# Fitting a nanobody to a Kitasatospora STAS domain

A surface that mixes arginines with leucine, valine and threonine poses a chemical problem: a binder must cover the nonpolar groups while leaving charged and polar ones with partners or water. This largely helical site belongs to a STAS domain-containing protein from Kitasatospora. Nothing was tested at the bench; all structures and effects on binding are a model's predictions.

Target: MTGPVPAGRKGRGRRPPAPPLQVTATVLPGATVVRLAGEADHVQCRTLEIEFAKVMEGRPARLVVDLSRVTFCDTAGLNSLLRMRGTTETECRLVLAAPSRPVRSLLAVTGTDRVFTISPSIRAALAVPEADPEACGASDG

Starting nanobody: QVQLQESGGGLVQAGGSLRLSCAVSGITVSDLAVYWYRQAPGKQRELVAIILPNGSTNYADSAKGRFTISRDNTKNTVYLQMDNLKPEDTAVYYCNALTQSGDYWGQGTQVTVSS

Computed backbone of the complex, before any changes:
């Protein structure tokens, strides 16, 4: 019986380990595009947070996160995106681009599709109007 | 206009409990990701807890087992129940709400835990 996956073991032998999450950043005038590929889960969340912190050192006015090649995302991966949006006082506009089906499903189930700005492509994400300055300014205290 | 107002802070003895409130106006609280953060003197602000629009929660390691974040949609308010408080929990506690249009903060409420 192939039954319940967690029957006294932890994803070993029966399923190959997920490859590391790939994070690639491209700096453009006025924006940084971060492309994610692979699984954004509790195992990979530290890597994701480290790479986001590096990107935020550049203090981009706009951050586009391309989620088109994310094959799996759980609440730990989602929390990393939320924390990035809610960290430090930068006036950064965060846009999620082209979320894959697993990511779209997670966003819908959690209701966070009402929290993030989501665009169908990187090109569309780069064209999103700037956030309301009054709303962004309220976050820096 | 979106506004957040914390309340419920104060002085409490170690081992005691407090319940913080974050009253939200100008937006429906169930549409928000709402965080509690805290900042002790001389330290960086740190995450305590999150509640997502669907009601799912997440906690920092320092809060697990002692703190509970919850939401009352009829009062448009998010709560942080803090039990078994320790002197190291002394900090200003802030609520923070993330929306599509902005990132909103309350003014903070002081929690002081005496030994």
């Amino acid at each position: 019986m192939t039954g319940p996956v967690p029957a006294g073991r932890k994803g070993r032998g029966r399923r190959p380990p997920a490859p590391p999450l790939q994070v690639t950043a491209t700096v453009l005038p006025g924006a940084t595009v971060v492309r994610l590929a692979g699984e954004a889960d509790h195992v990979q969340c530290r890597t994701l947070e480290i790479e986001f912190a590096k990107v935020m050192e550049g203090r981009p006015a706009r951050l586009v996160v391309d989620l088109s090649r994310v094959t799996f995302c759980d609440t730990a991966g989602l929390n990393s995106l939320l924390r990035m949006r809610g960290t430090t006082e930068t006036e950064c506009r965060l846009v999620l681009a082209a979320p894959s089906r697993p990511v779209r499903s997670l966003l819908a189930v959690t209701g966070t599709d009402r929290v993030f700005t989501i665009s169908p492509s990187i090109r569309a994400a780069l064209a999103v109007p700037e956030a309301d300055p009054e709303a962004c300014g309220a976050s820096d205290g | 206009q979106v506004q957040l107002q914390e309340s419920g802070g104060g002085l409490v003895q170690a081992g005691g409990s407090l319940r913080l409130s974050c009253a939200v106006s100008g937006i429906t609280v169930s549409d928000l990701a709402v965080y509690w953060y805290r900042q002790a003197p001389g330290k960086q602000r740190e995450l305590v807890a999150i509640i997502l629009p669907n009601g799912s929660t997440n906690y920092a390691d320092s809060a697990k087992g002692r703190f509970t974040i919850s939401r009352d949609n009829t009062k448009n308010t998010v709560y942080l129940q803090m039990d078994n408080l320790k002197p190291e929990d002394t900090a200003v506690y802030y609520c923070n709400a993330l929306t599509q249009s902005g990132d909103y903060w309350g003014q903070g409420t002081q929690v002081t835990v005496s030994s």

Numbering runs sequentially along each chain, without an antibody scheme. Mutations were made in the nanobody, and each mutant was compared with the parent, the best design up to then.

At the start, the nanobody's D31 formed a salt bridge with target R114, while A33 and L98 lay against V115. CDR2 met target V109 through T112, and the CDR3 backbone hydrogen-bonded to R85.

## The tip of CDR3

Q100K improved the modelled interface and became the parent. The CDR3 glutamine had hydrogen-bonded to the backbone of target D113, V115 and F116. Lysine kept the packing against R114 and bonded to T117 through its own backbone. Its long, flexible chain may suit this spot, though the contacts alone did not explain the gain.

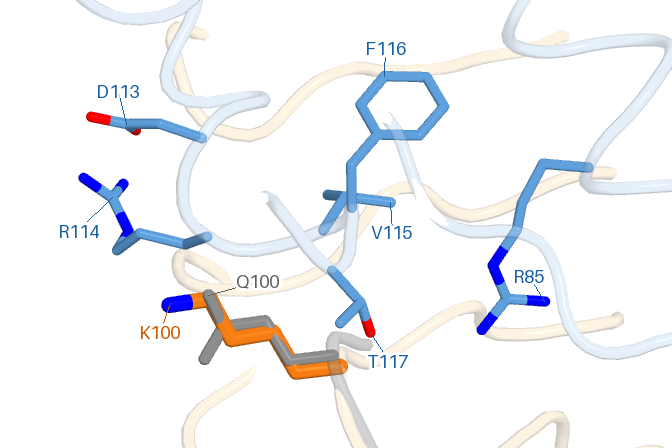
Q100K beside target R114 and T117; close-ups show old side chains in gray, new ones in orange and target residues in blue. Dashes in these pictures mark polar contacts in a single prediction; some don't hold up in repeat predictions, and the text doesn't count them.

## Around the target's V115 and R85

With A33G+L98N, predicted affinity decreased sharply. A33 in CDR1 had touched target V115, and L98 in CDR3 had rested against R85; the mutant could not be placed reliably. Both mutations removed nonpolar surface, a plausible shared cause.

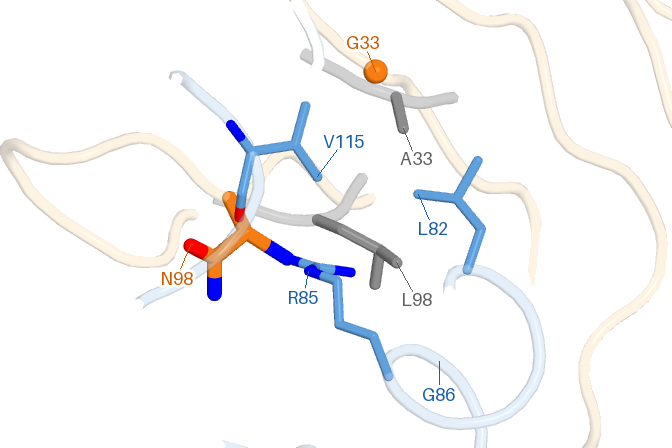
A33G+L98N with target L82, R85 and V115.

A33V came out behind in the prediction. Valine might have extended alanine's contact with target V115, but its position was uncertain. Its extra methyl groups may have fitted poorly among this parent's side chains.

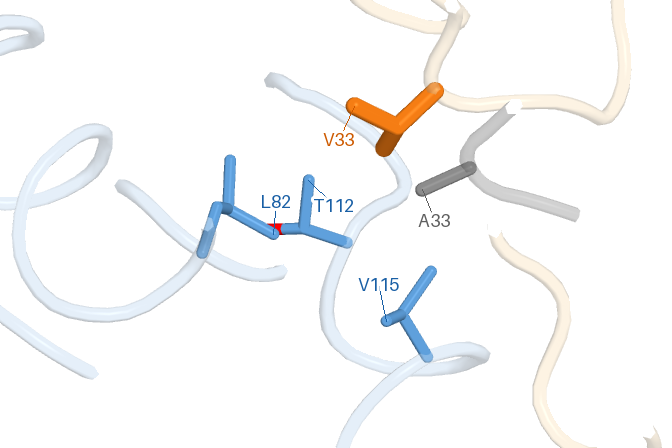
A33V with target L82, T112 and V115.

D31L+L52S was expected to be a much weaker binder, and no dependable binding mode emerged. Leucine could not replace D31's salt bridge to target R114, and serine offered little of the bulk that L52, in CDR2, had set against L82 and T112. Either loss could have mattered.

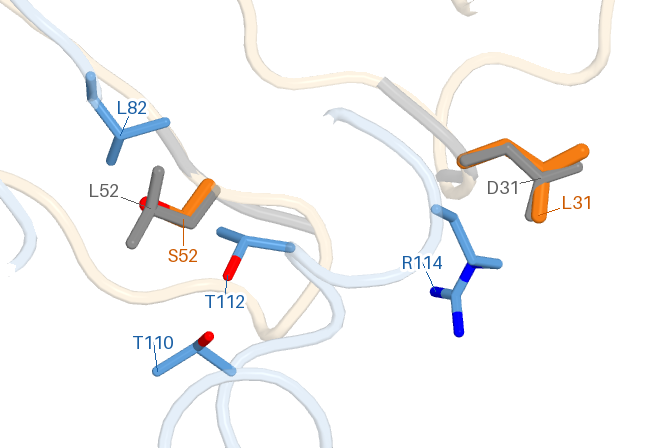
D31L+L52S overlaid on the parent's pose, with target L82, T112 and R114.

The modelled interface deteriorated greatly with L98D+D103E. In CDR3, L98 had leaned on target R85, while D103 only grazed R85 and E89. Acids near an arginine look attractive, but the mutant's placement was unresolved. Aspartate may have been a poor substitute for leucine's nonpolar contact.

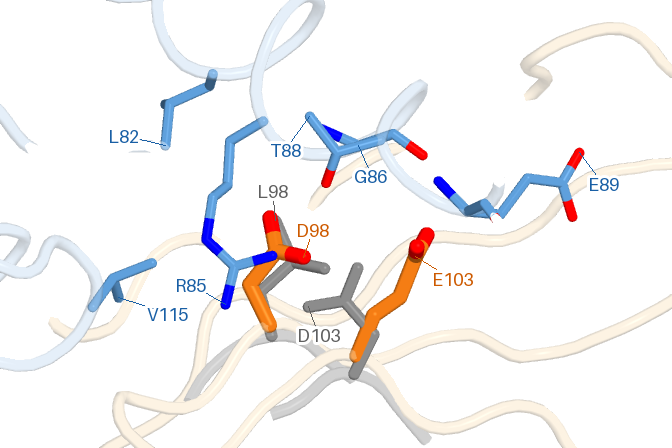
L98D+D103E overlaid on the parent's pose, with target R85 and E89.

A33S was predicted to destabilize the complex severely, and left its geometry in doubt. Alanine's methyl had faced target V115. A hydroxyl there would probably shed water without gaining a hydrogen-bond partner.

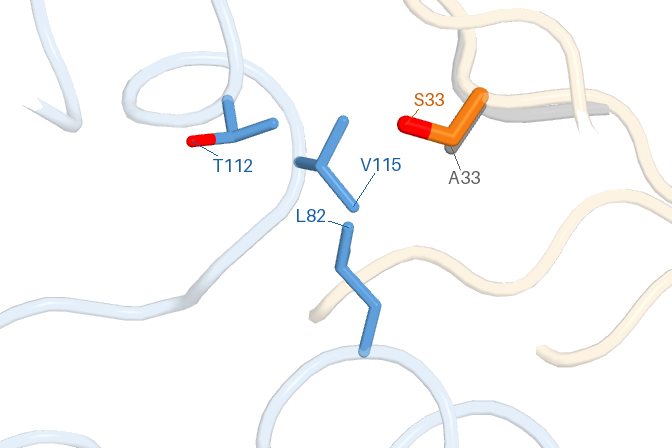
A33S with target L82, T112 and V115.

L32K also fell far behind in the prediction, with no trustworthy arrangement of the chains. L32 had only brushed target V115, so lost contact explained little. The leucine may have supported CDR1's shape, or the added positive charge may have been unwelcome.

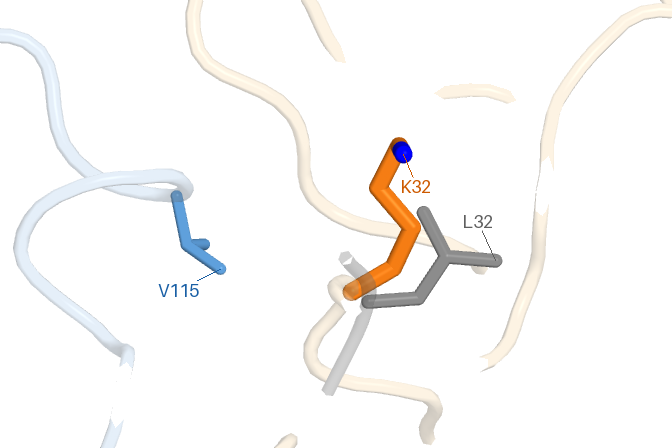
L32K with target V115.

## CDR2 and the neighbouring loops

For N58D+K100A, predicted affinity dropped steeply. N58 in CDR2 had touched target N79, and K100 had lain along R114. The mutant's contacts could not be established, but the shortened side chain at 100, the new charge at 58, or both could have been responsible.

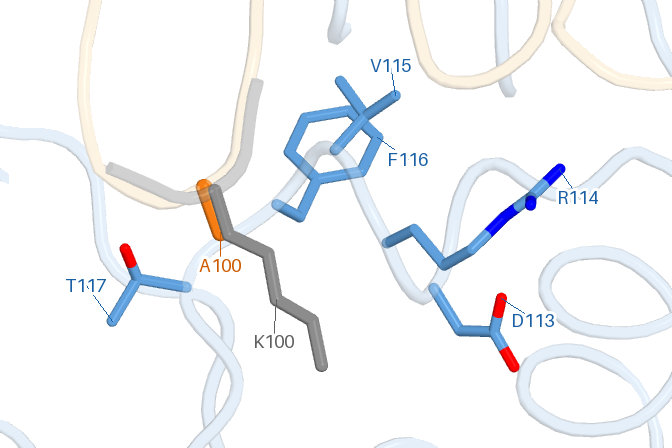
K100A with target R114, V115 and T117.

I50V+L52Y was expected to bind far more weakly. I50 had scarcely reached target R83, whereas L52 sat against L82 and T112. Tyrosine may have been too large for that space, although the uncertain structure and the accompanying mutation left this unsettled.

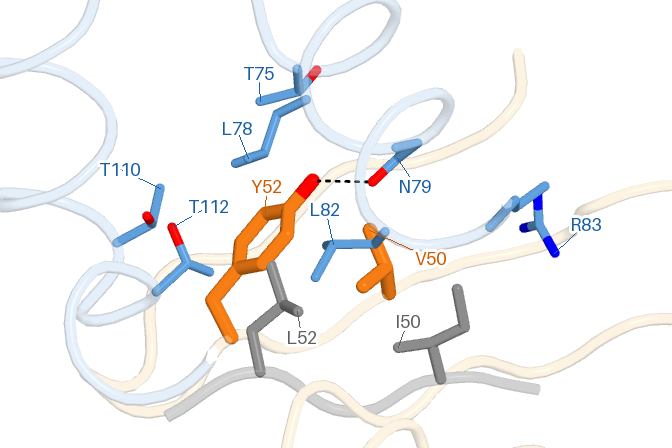
I50V+L52Y with target L82, R83 and T112.

D31E+K100P greatly worsened the modelled interface and yielded no reliable complex. Glutamate kept the charge that had paired with target R114 but lengthened its reach. Proline removed lysine's long chain and backbone NH, possibly disturbing the CDR3 segment that had bonded to T117.

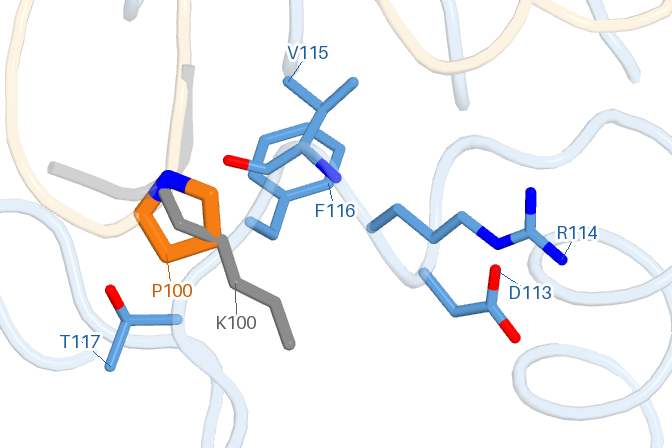
K100P with target R114, V115 and T117.

N58S+Y104F came out far behind in the prediction, and its placement was ambiguous. N58 had contacted target N79, while Y104 in CDR3 only skimmed C136 and G137. These modest contacts did not account for so large an effect.

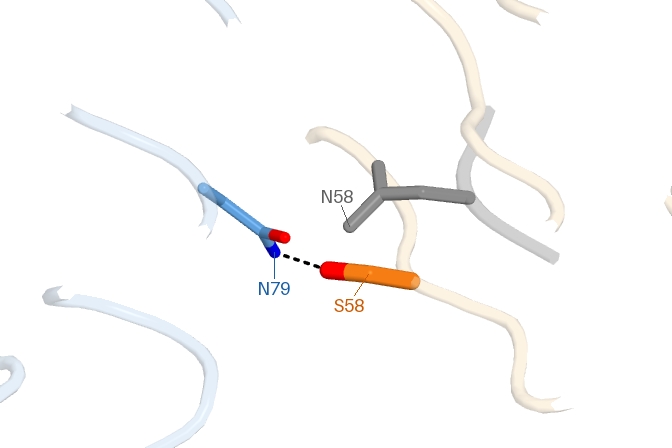
N58S with target N79.

## The face toward L82 and G86

Y35E+T99S was predicted to stabilize the complex and became the parent. Y35 in CDR1 had packed against target L82 and hydrogen-bonded to its backbone; glutamate only grazed L82, R83 and G86. In CDR3, serine preserved threonine's backbone bond to R85.

The nanobody's I50 and L98 now reached L82, and Y37 met T87, while the L52–L82 contact and K100–T117 bond disappeared. Removing the ring may have let the surfaces settle differently, but neither mutation was tested alone.

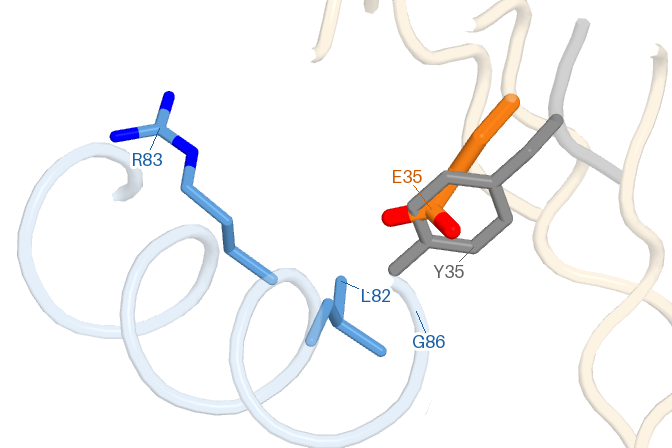
Y35E with target L82, R83 and G86.

With L98I+K100F, predicted affinity decreased greatly, and the binding mode became uncertain. L98 had covered target L82 and R85, while K100 in this parent packed against R114 and F116 and bonded to the backbone of D113 and V115. Isoleucine's earlier branch or phenylalanine's rigid ring may have disrupted this fit.

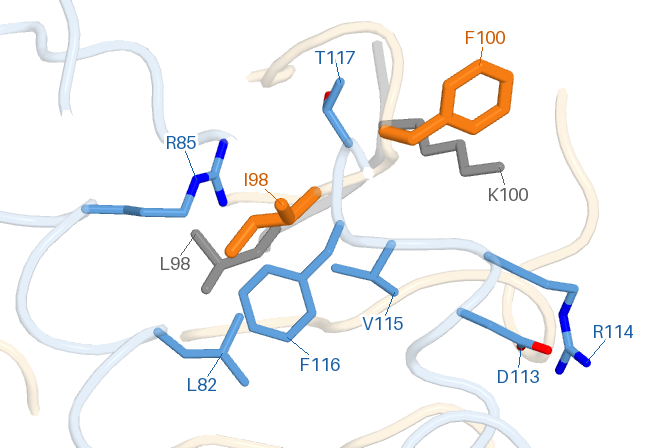
L98I+K100F with target L82, R85, R114 and F116.

A33V+D103N was expected to be a stronger binder and was carried forward. Valine kept alanine's contacts with target L82 and V115. Asparagine exchanged D103's salt bridge to R85 for packing against G86 and a hydrogen bond to its backbone. The nanobody's G102 gained a backbone bond to R85, while S30 lost its bond to R114 and Y37 left G86 and T87.

A33V alone had come out behind when Y35 was present. Perhaps removing that ring made room for valine, or perhaps D103N outweighed a continuing cost.

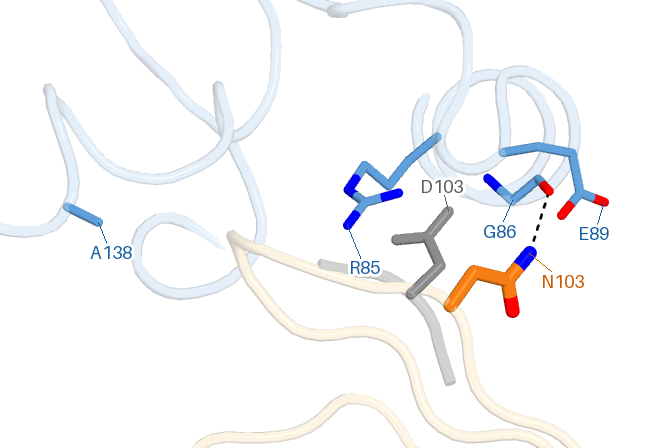
D103N with target R85, G86 and E89.

## The edges of the site

The modelled interface deteriorated markedly with E35L+P53V. Neither residue at 35 held a steady target contact, and in CDR2 valine touched target G111 as proline had. The nanobody's L47 gained contact with R83, and I50 and N58 with N79, but N54 lost its packing against V109, and K100 against F116. Losing proline's rigidity or glutamate's charge may have shifted the fit.

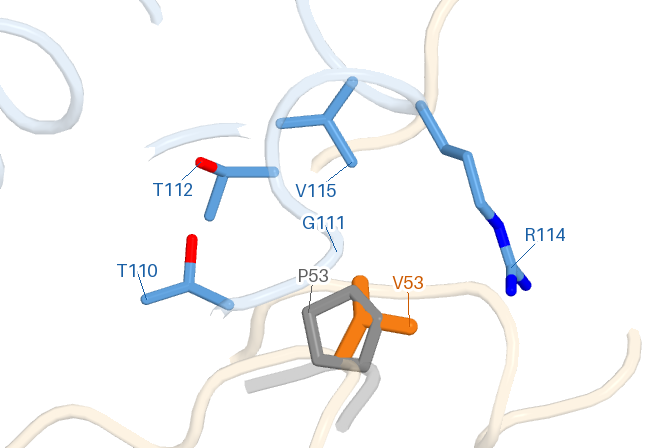
P53V with target T110, G111 and T112.

S30R+E35D came out behind in the prediction. S30 in CDR1 had brushed target R114, whereas arginine made no lasting contact, and neither acid at 35 made one. Repulsion between the arginines was possible, but the contacts gave no clear explanation.

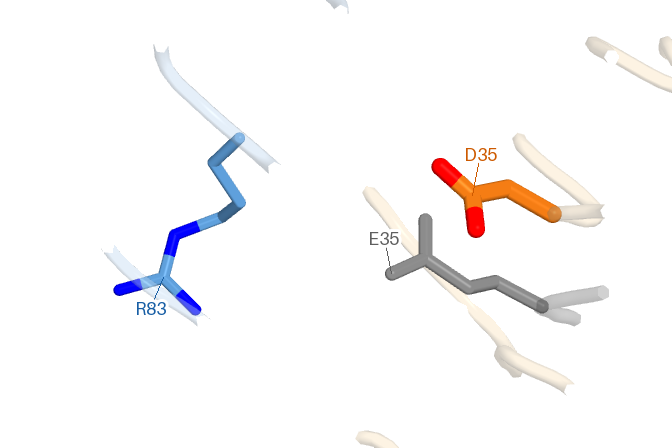
E35D with target R83.

S99T+K100P was predicted to destabilize the complex heavily, leaving no convincing pose. S99 had bonded to target R85 through its backbone, and K100 had packed along R114, V115 and F116. Threonine had made that same bond earlier, so proline was the likelier culprit, though it was not isolated.

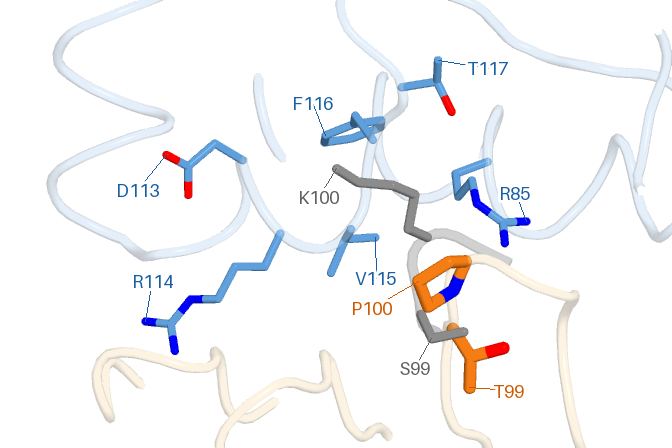
S99T+K100P overlaid on the parent's pose, with target R85, R114, V115 and F116.

## The whole interface

The best design carried A33V+Y35E+T99S+K100's introduction by Q100K, together with D103N. It came out far ahead of the start in the prediction, although its modelled interface was only moderately certain.

Final nanobody: QVQLQESGGGLVQAGGSLRLSCAVSGITVSDLVVEWYRQAPGKQRELVAIILPNGSTNYADSAKGRFTISRDNTKNTVYLQMDNLKPEDTAVYYCNALSKSGNYWGQGTQVTVSS

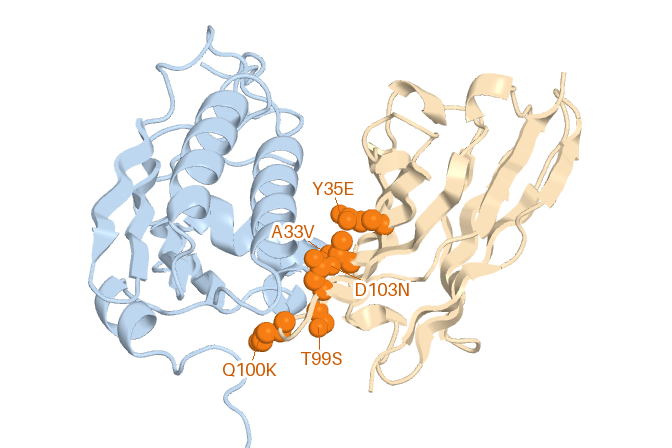
The final complex, with the target in pale blue, the nanobody in pale orange and side chains that differ from the start as orange spheres.

The predictions favored a compact nonpolar side chain at nanobody position 33 against target L82 and V115, with valine succeeding only alongside other mutations. They favored keeping L52 against T110 and T112, and L98 against R85 and G86. Aspartate at 31 paired with R114, lysine at 100 lay along R114 through F116, and P53 and N54 held the V109–G111 stretch. The backbone at 99 and 102 bonded to R85, and the amide of N103 suited the backbone of G86. Glutamate at 35 was retained despite having no steady contact.

The predictions argued against serine at 33 and lysine at 32. More tentatively, because these mutations came in pairs, they disfavored polar replacements at 52 and 98, proline, alanine or phenylalanine at 100, and changes to D31, P53 or N58.